# Nanobody variants against a Streptosporangiaceae acyl carrier protein

Target, the acyl carrier protein: MDGELHERLADMIAKAADGAVDPAEVLAGQARLSDLGVTSLAYLRLIDAVDAEFGVELDPAAVDSLDSLVDYIRLHG

Starting nanobody: QVQLVESGGGLVQAGGSLRLSCAASGFTFSIDAVAWFRRAPGKEREFVAAIDWSDGKTFYTDSVKGRFTISRDHAKNTVSLQMNSLRPEDTAVYYCAALEDITDDGSGSYLMYWGQGTRVTVSA

Folding the sequences together gives this model.
Amino acid sequence: MDGELHERLADMIAKAADGAVDPAEVLAGQARLSDLGVTSLAYLRLIDAVDAEFGVELDPAAVDSLDSLVDYIRLHG
Amino acid sequence: QVQLVESGGGLVQAGGSLRLSCAASGFTFSIDAVAWFRRAPGKEREFVAAIDWSDGKTFYTDSVKGRFTISRDHAKNTVSLQMNSLRPEDTAVYYCAALEDITDDGSGSYLMYWGQGTRVTVSA
């Protein structure tokens, strides 16, 4: 059930980072996105993508990992 | 507190140009990136362009590439969006947004700030 959301969001994060981020490290789920190399520009792209797909206005102050992004979307989506 | 004030919006005919400006003030931490978003009538907000504050790297949505240029001025703490070859589909309220880096041990890495927006109308 939740594996699809994890994989989808990991793909979106990797795409937003434009090749700067190892998808396998994103899928581990617990590392800070900033530690994985997700820049502020990548966060801006991710905010737009998440809003477009899920109708959720992502707050970068509240989300800094794949796991917390998943939780955020479940809570607000 | 970081405050963002947009200016430069207005009415322009298709093919024309406008220059938007976003003035930032009230820093508690360093600004990391600044972006422009827009909301067209009856549509969702969409990303337009962004610039990394320190190194100047830019990113543009495809529909504005080659027509819009984002730039920053460290001395004035401003970001500008030069909009050329404007089209009616560029009609929107344009919002400035900034990410401020707060890399303490919180759950998030950034605070996001929004301006109130400036209206751009492009007539056919």
């Amino acid at each position: 059930m939740d594996g699809e959301l994890h994989e989808r969001l990991a793909d979106m994060i990797a795409k937003a980072a434009d090749g700067a981020v190892d998808p396998a490290e994103v899928l581990a789920g617990q590392a800070r996105l900033s530690d994985l190399g997700v820049t502020s520009l990548a966060y801006l792209r991710l905010i737009d993508a998440v809003d477009a797909e899920f109708g959720v206005e992502l707050d970068p102050a509240a989300v800094d990992s794949l796991d917390s992004l998943v939780d955020y979307i479940r809570l607000h989506g | 507190q970081v405050q963002l004030v947009e200016s430069g919006g207005g009415l322009v005919q298709a093919g024309g140009s406008l220059r938007l400006s976003c003035a930032a003030s009230g820093f508690t931490f360093s600004i990391d990136a600044v972006a422009w978003f827009r909301r067209a009538p009856g549509k969702e907000r969409e990303f337009v362009a962004a610039i990394d504050w320190s190194d100047g790297k830019t990113f543009y949505t495809d529909s504005v590439k080659g027509r819009f240029t984002i730039s920053r001025d460290h001395a004035k703490n401003t970001v500008s969006l030069q909009m050329n070859s404007l089209r009616p589909e560029d009609t929107a309220v344009y919002y400035c947004a900034a990410l401020e880096d707060i890399t303490d041990d919180g759950s998030g890495s950034y605070l996001m700030y929004w301006g109130q927006g400036t209206r751009v109308t492009v007539s056919a």

The site centered on the target helix carrying S40, Y43, L44, R45, I47 and D48, with the loop around P60 alongside. The nanobody met it with all three CDRs and with framework residues F37 and F47. Numbering is sequential along each chain and follows no antibody scheme. All structures and binding outcomes were computed, and none was checked by experiment. Each mutant was compared with the current lead, initially the starting nanobody.

## CDR3 near target S34

The mutation S109E put an acid in place of a CDR3 serine that only grazed target S34. Predicted binding was essentially unchanged. The glutamate found no lasting contact, so its charge probably had little to act on.

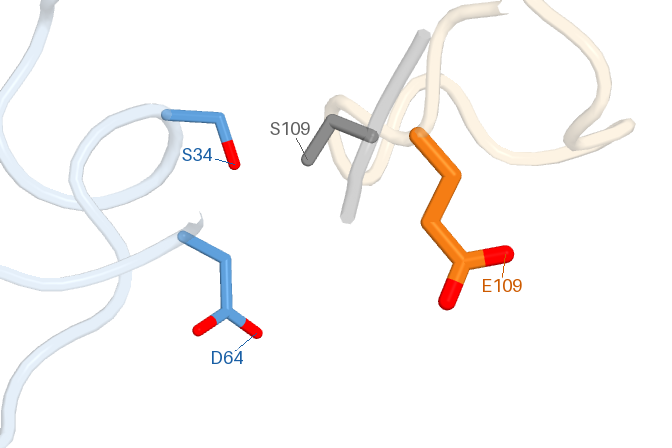
S109E near target S34 and D64, with the old side chain in gray, the new one in orange and target residues in blue. The close-ups each come from a single predicted structure, whose polar contacts are dashed; the text goes by what most predictions agree on, which may be fewer bonds.

S109H replaced the same lightly engaged serine with a ring. The mutant was predicted to bind about as tightly as the current lead. Histidine merely brushed target D64, suggesting a tolerant position at the rim. Neither mutation was kept.

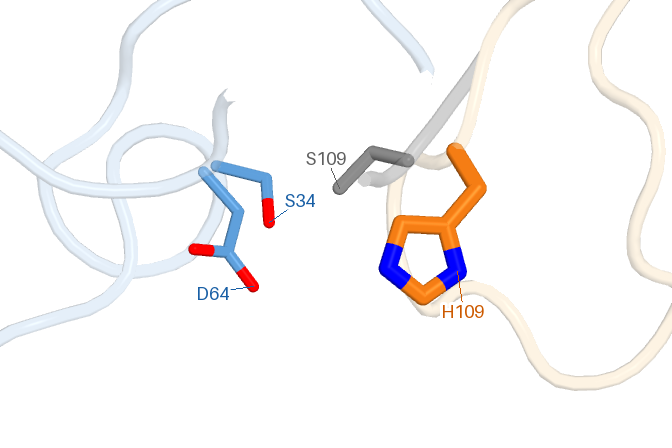
S109H with target S34 and D64.

## CDR2 and the target helix

F59Q exchanged a phenylalanine that lay against target R45 for a polar amide. Predicted binding stayed level, and F59 was retained. Glutamine packed against target L41 and R45 and hydrogen-bonded to the arginine, while binder L99 gained contact with target P60. These contacts may have made up for the missing ring.

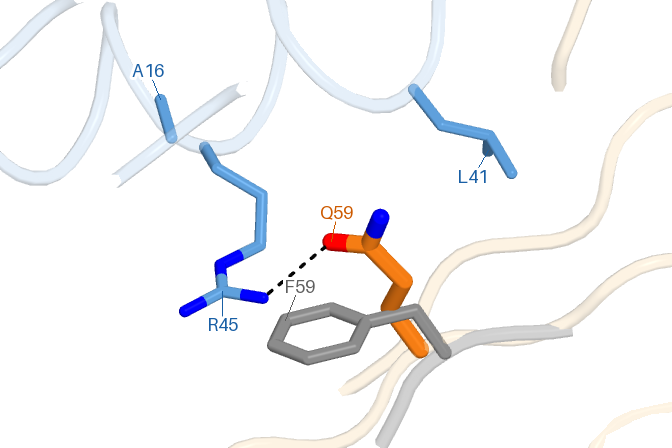
F59Q with target A16, L41 and R45.

A50V enlarged an alanine that rested on target L44. This mutant was predicted to bind far more weakly. It could not be placed reliably on the target, perhaps because the space around L44 had no room for a branched side chain.

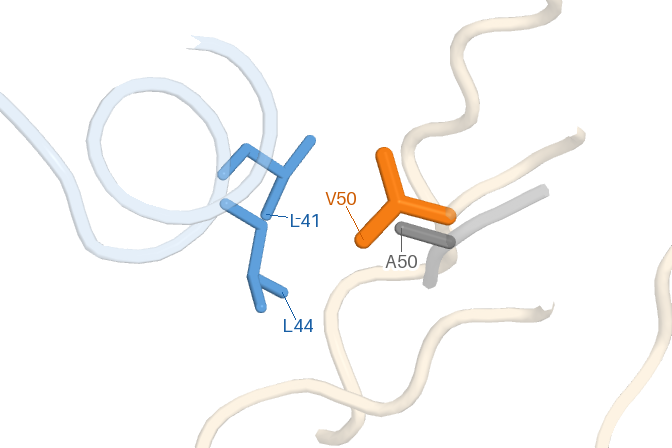
A50V with target L41 and L44.

F59R put a positive charge where the phenylalanine met target R45. Predicted binding was reduced, and the model gave no dependable arrangement. Since neutral glutamine had been tolerated, repulsion between the arginines was a likelier cause than loss of the ring.

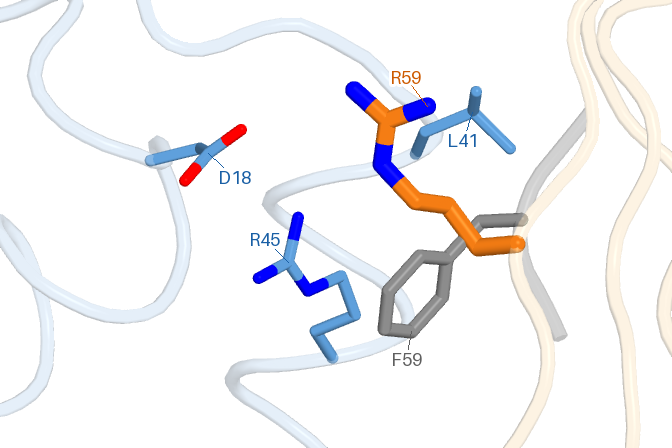
F59R with target D18, L41 and R45.

## CDR3 between the helix and the P60 loop

M112W substituted tryptophan for a methionine lying against target I47 and P60. Predicted binding fell sharply, leaving no trustworthy complex to inspect. A flexible methionine could plausibly fit between helix and loop where a broad, rigid indole could not.

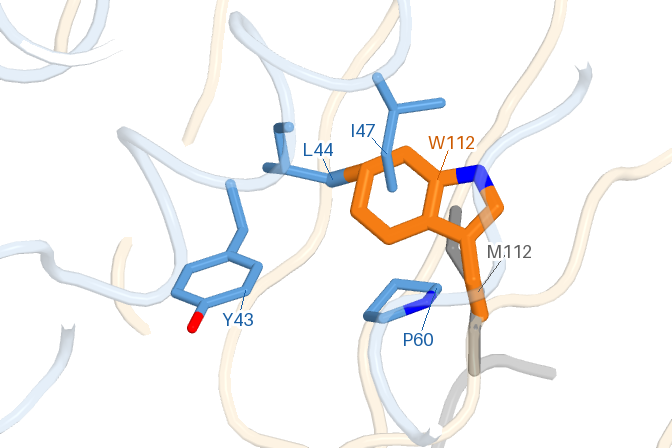
M112W with target Y43, L44, I47 and P60.

Y110A cut back a tyrosine that touched target S40 and Y43 and shared a backbone-to-backbone hydrogen bond with target A61. The mutant was predicted to bind more weakly. Its placement was uncertain, but a methyl group was probably too small to maintain the packing against Y43.

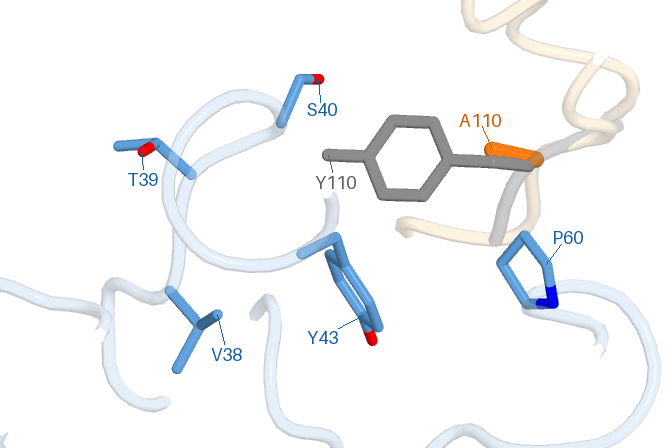
Y110A with target V38, T39, S40, Y43 and P60.

## CDR1 at the start of the helix

A33N introduced an amide at an alanine in glancing contact with target S40, L41 and L44. Predicted binding was reduced, with no well-defined binding mode. Asparagine may have shed water beside the leucines without finding hydrogen bonds in return.

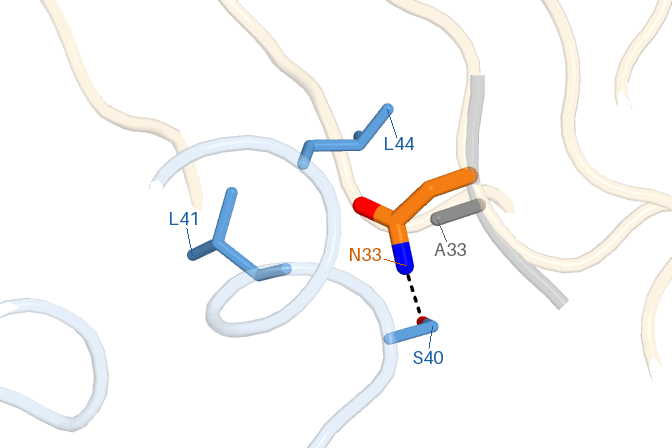
A33N with target S40, L41 and L44.

A33I gave the same alanine a branched hydrocarbon side chain. Predicted binding was about the same, so the starting nanobody remained the current lead. Isoleucine settled against target S40 and L41, and the nanobody shifted. Binder F37 reached target D48, and binder R45 formed salt bridges with target D48 and D51, while binder E44 left the like-charged D51. However, binder D32 and F47 lost their packing against target S40 and D48, respectively, so gains and losses appeared to cancel.

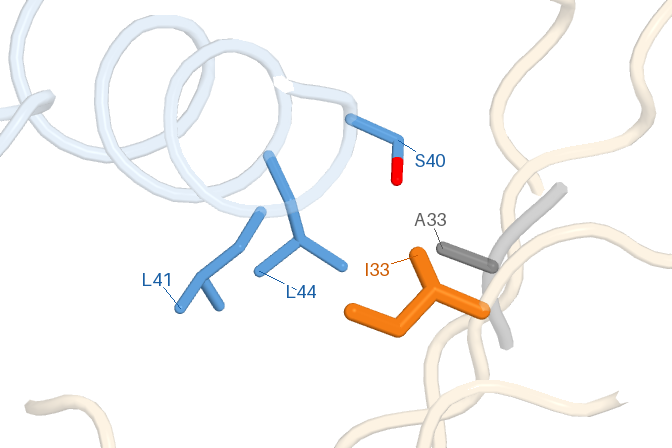
A33I with target S40, L41 and L44.

## CDR3 around target S40 and Y43

Y110I replaced the tyrosine on target S40 and Y43 with a compact aliphatic residue. Predicted binding was greatly improved, and this mutant became the current lead. Isoleucine itself touched only Y43. Elsewhere, binder F47 gained target L44 and binder T61 hydrogen-bonded to target D48, although binder E46 approached the like-charged target D51. The benefit may have come from better seating of the framework.

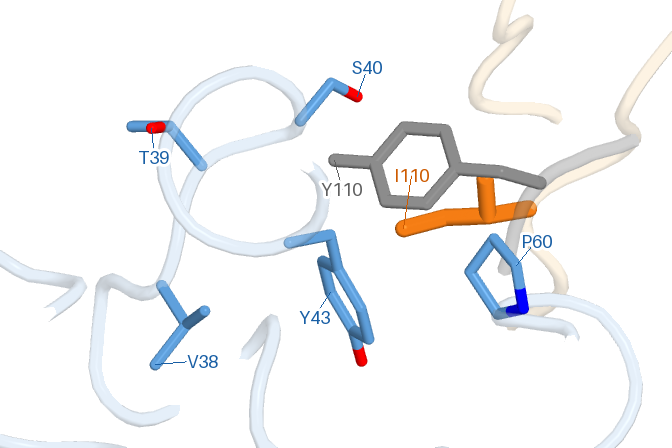
Y110I with target V38, T39, S40, Y43 and P60.

L99W, made with I110 in place, enlarged a leucine that sat on target S40 and L44. The mutant was predicted to bind far more weakly. No reliable complex emerged, and the indole was probably too bulky for this central position.

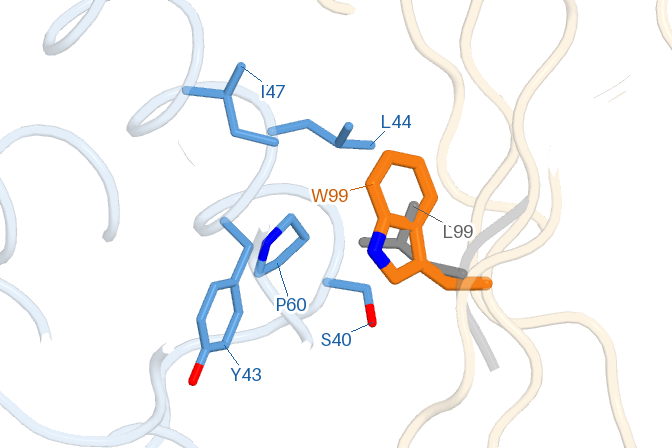
L99W laid onto the current lead's pose, with target S40, Y43, L44, I47 and P60.

I110W swapped the isoleucine on target Y43 for tryptophan. Predicted binding was greatly reduced. Yet the ring spread over target S34, V38, T39, S40 and Y43 and hydrogen-bonded to S40. Binder F47 lost target L44 and binder E46 left target D51, hinting at a displaced framework, but the contacts did not explain so large a drop.

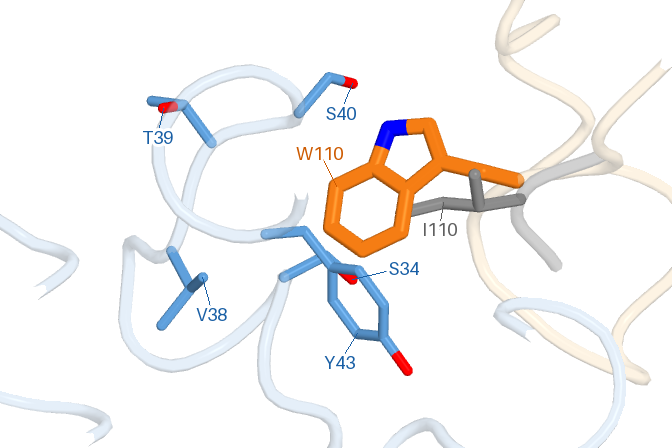
I110W with target S34, V38, T39, S40 and Y43.

D101I placed a hydrophobic side chain at an aspartate that had no persistent target contact. The mutant was predicted to bind more tightly and became the current lead, carrying I101 and I110. The new isoleucine packed against target S34, T39 and Y43, probably covering surface where a charged group would have been costly to bury. Binder E46 again left target D51 and binder F47 lost target L44, so that packing was evidently dispensable here.

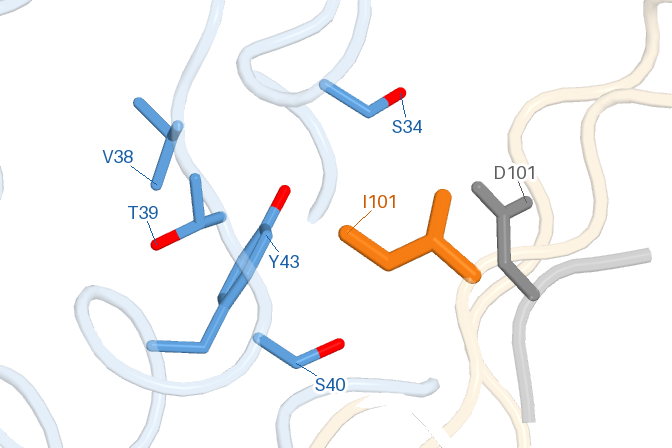
D101I with target S34, V38, T39, S40 and Y43.

## Side chains facing target S40

L99V shortened the leucine on target S40 and L44 in this double mutant. Predicted binding was reduced. Valine kept the same partners and binder F47 regained target L44, so the contacts offered no clear cause. The shorter side chain may have filled the space less completely.

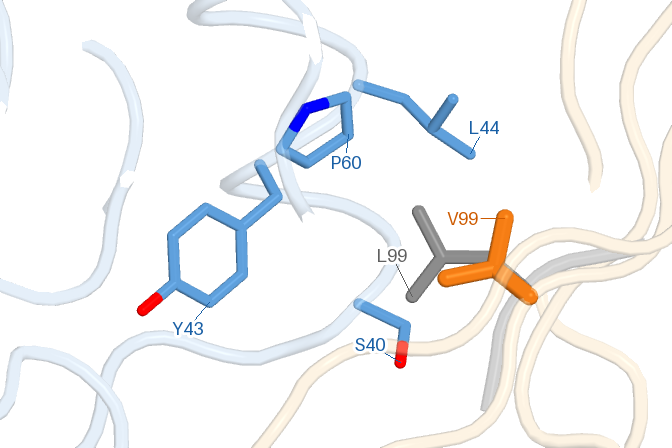
L99V with target S40, Y43, L44 and P60.

A33L extended the CDR1 alanine, which by then rested against target S40. Much weaker binding was predicted, and the nanobody had no convincing placement. Because isoleucine had been tolerated in the starting design with a shift in pose, side-chain shape or the altered CDR3 probably mattered more than volume alone.

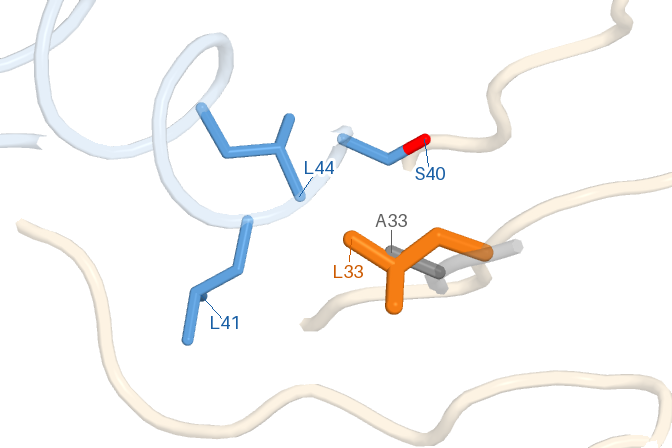
A33L with target S40, L41 and L44.

## CDR3 beside target Y43 and P60

I110Y returned tyrosine to a position where isoleucine touched target Y43 and P60, this time with binder I101 present. Predicted binding was improved, and the mutation was kept. The tyrosine now lay against target L33, S34, Y43 and D64 and hydrogen-bonded to the backbone of target S34 and V38. Binder F47 regained target L44, binder L99 took over from I101 on target Y43, and a backbone hydrogen bond to target R32 passed from binder S107 to G108. I101 may have favored a loop arrangement in which tyrosine could use both its ring and its hydroxyl.

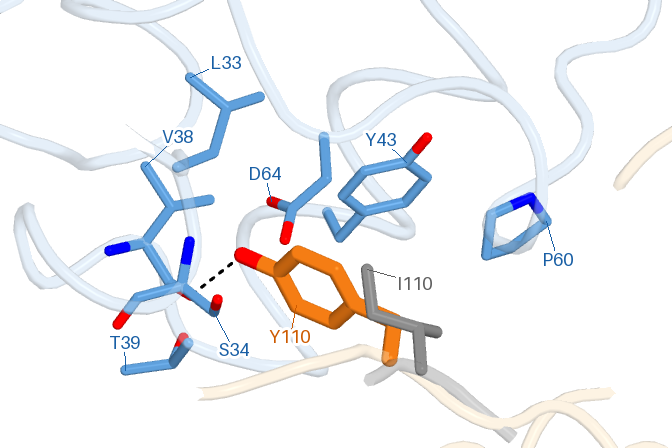
I110Y with target L33, S34, V38, T39, Y43, P60 and D64.

## The whole interface

This last mutant was the best of the series and was predicted to bind far more tightly than the starting nanobody. With tyrosine back at position 110, D101I was the only net change.

Final nanobody: QVQLVESGGGLVQAGGSLRLSCAASGFTFSIDAVAWFRRAPGKEREFVAAIDWSDGKTFYTDSVKGRFTISRDHAKNTVSLQMNSLRPEDTAVYYCAALEIITDDGSGSYLMYWGQGTRVTVSA

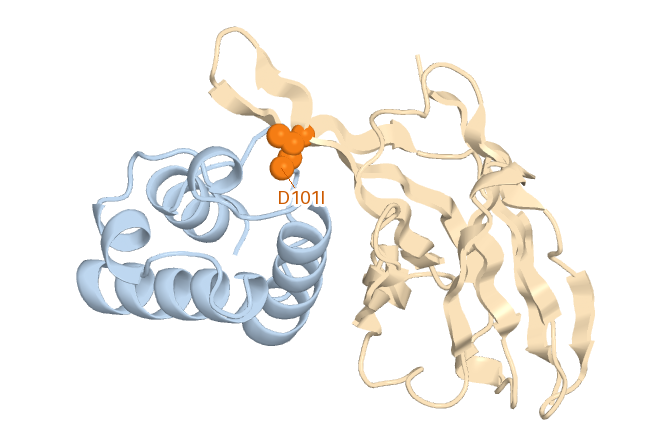
The final complex, with the target in pale blue, the nanobody in pale orange and the side chain changed by D101I as orange spheres.

The predictions favored a close hydrophobic fit around target L44, supplied by binder A35, F37, F47, A50 and L99. Alanine suited position 50, leucine outperformed both a smaller and a larger residue at 99, and methionine suited 112 beside target P60. Hydrogen bonds from binder D32 to target S40 and from binder T61 to target D48 bordered this core, along with a salt bridge from binder R45 to target E57, although none of these binder residues was varied.

Along the target stretch from R32 to T39, the predictions favored hydrophobic isoleucine at binder position 101 paired with tyrosine at 110. That preference depended on context, since isoleucine was better at 110 while 101 was aspartate. Binder position 109 tolerated both replacements, 59 accepted phenylalanine or glutamine, and nothing tried at 33 surpassed alanine. The choices to avoid, by these predictions, were tryptophan at 99, 110 or 112, valine at 50 or 99, alanine at 110, asparagine or leucine at 33, and arginine at 59 opposite target R45.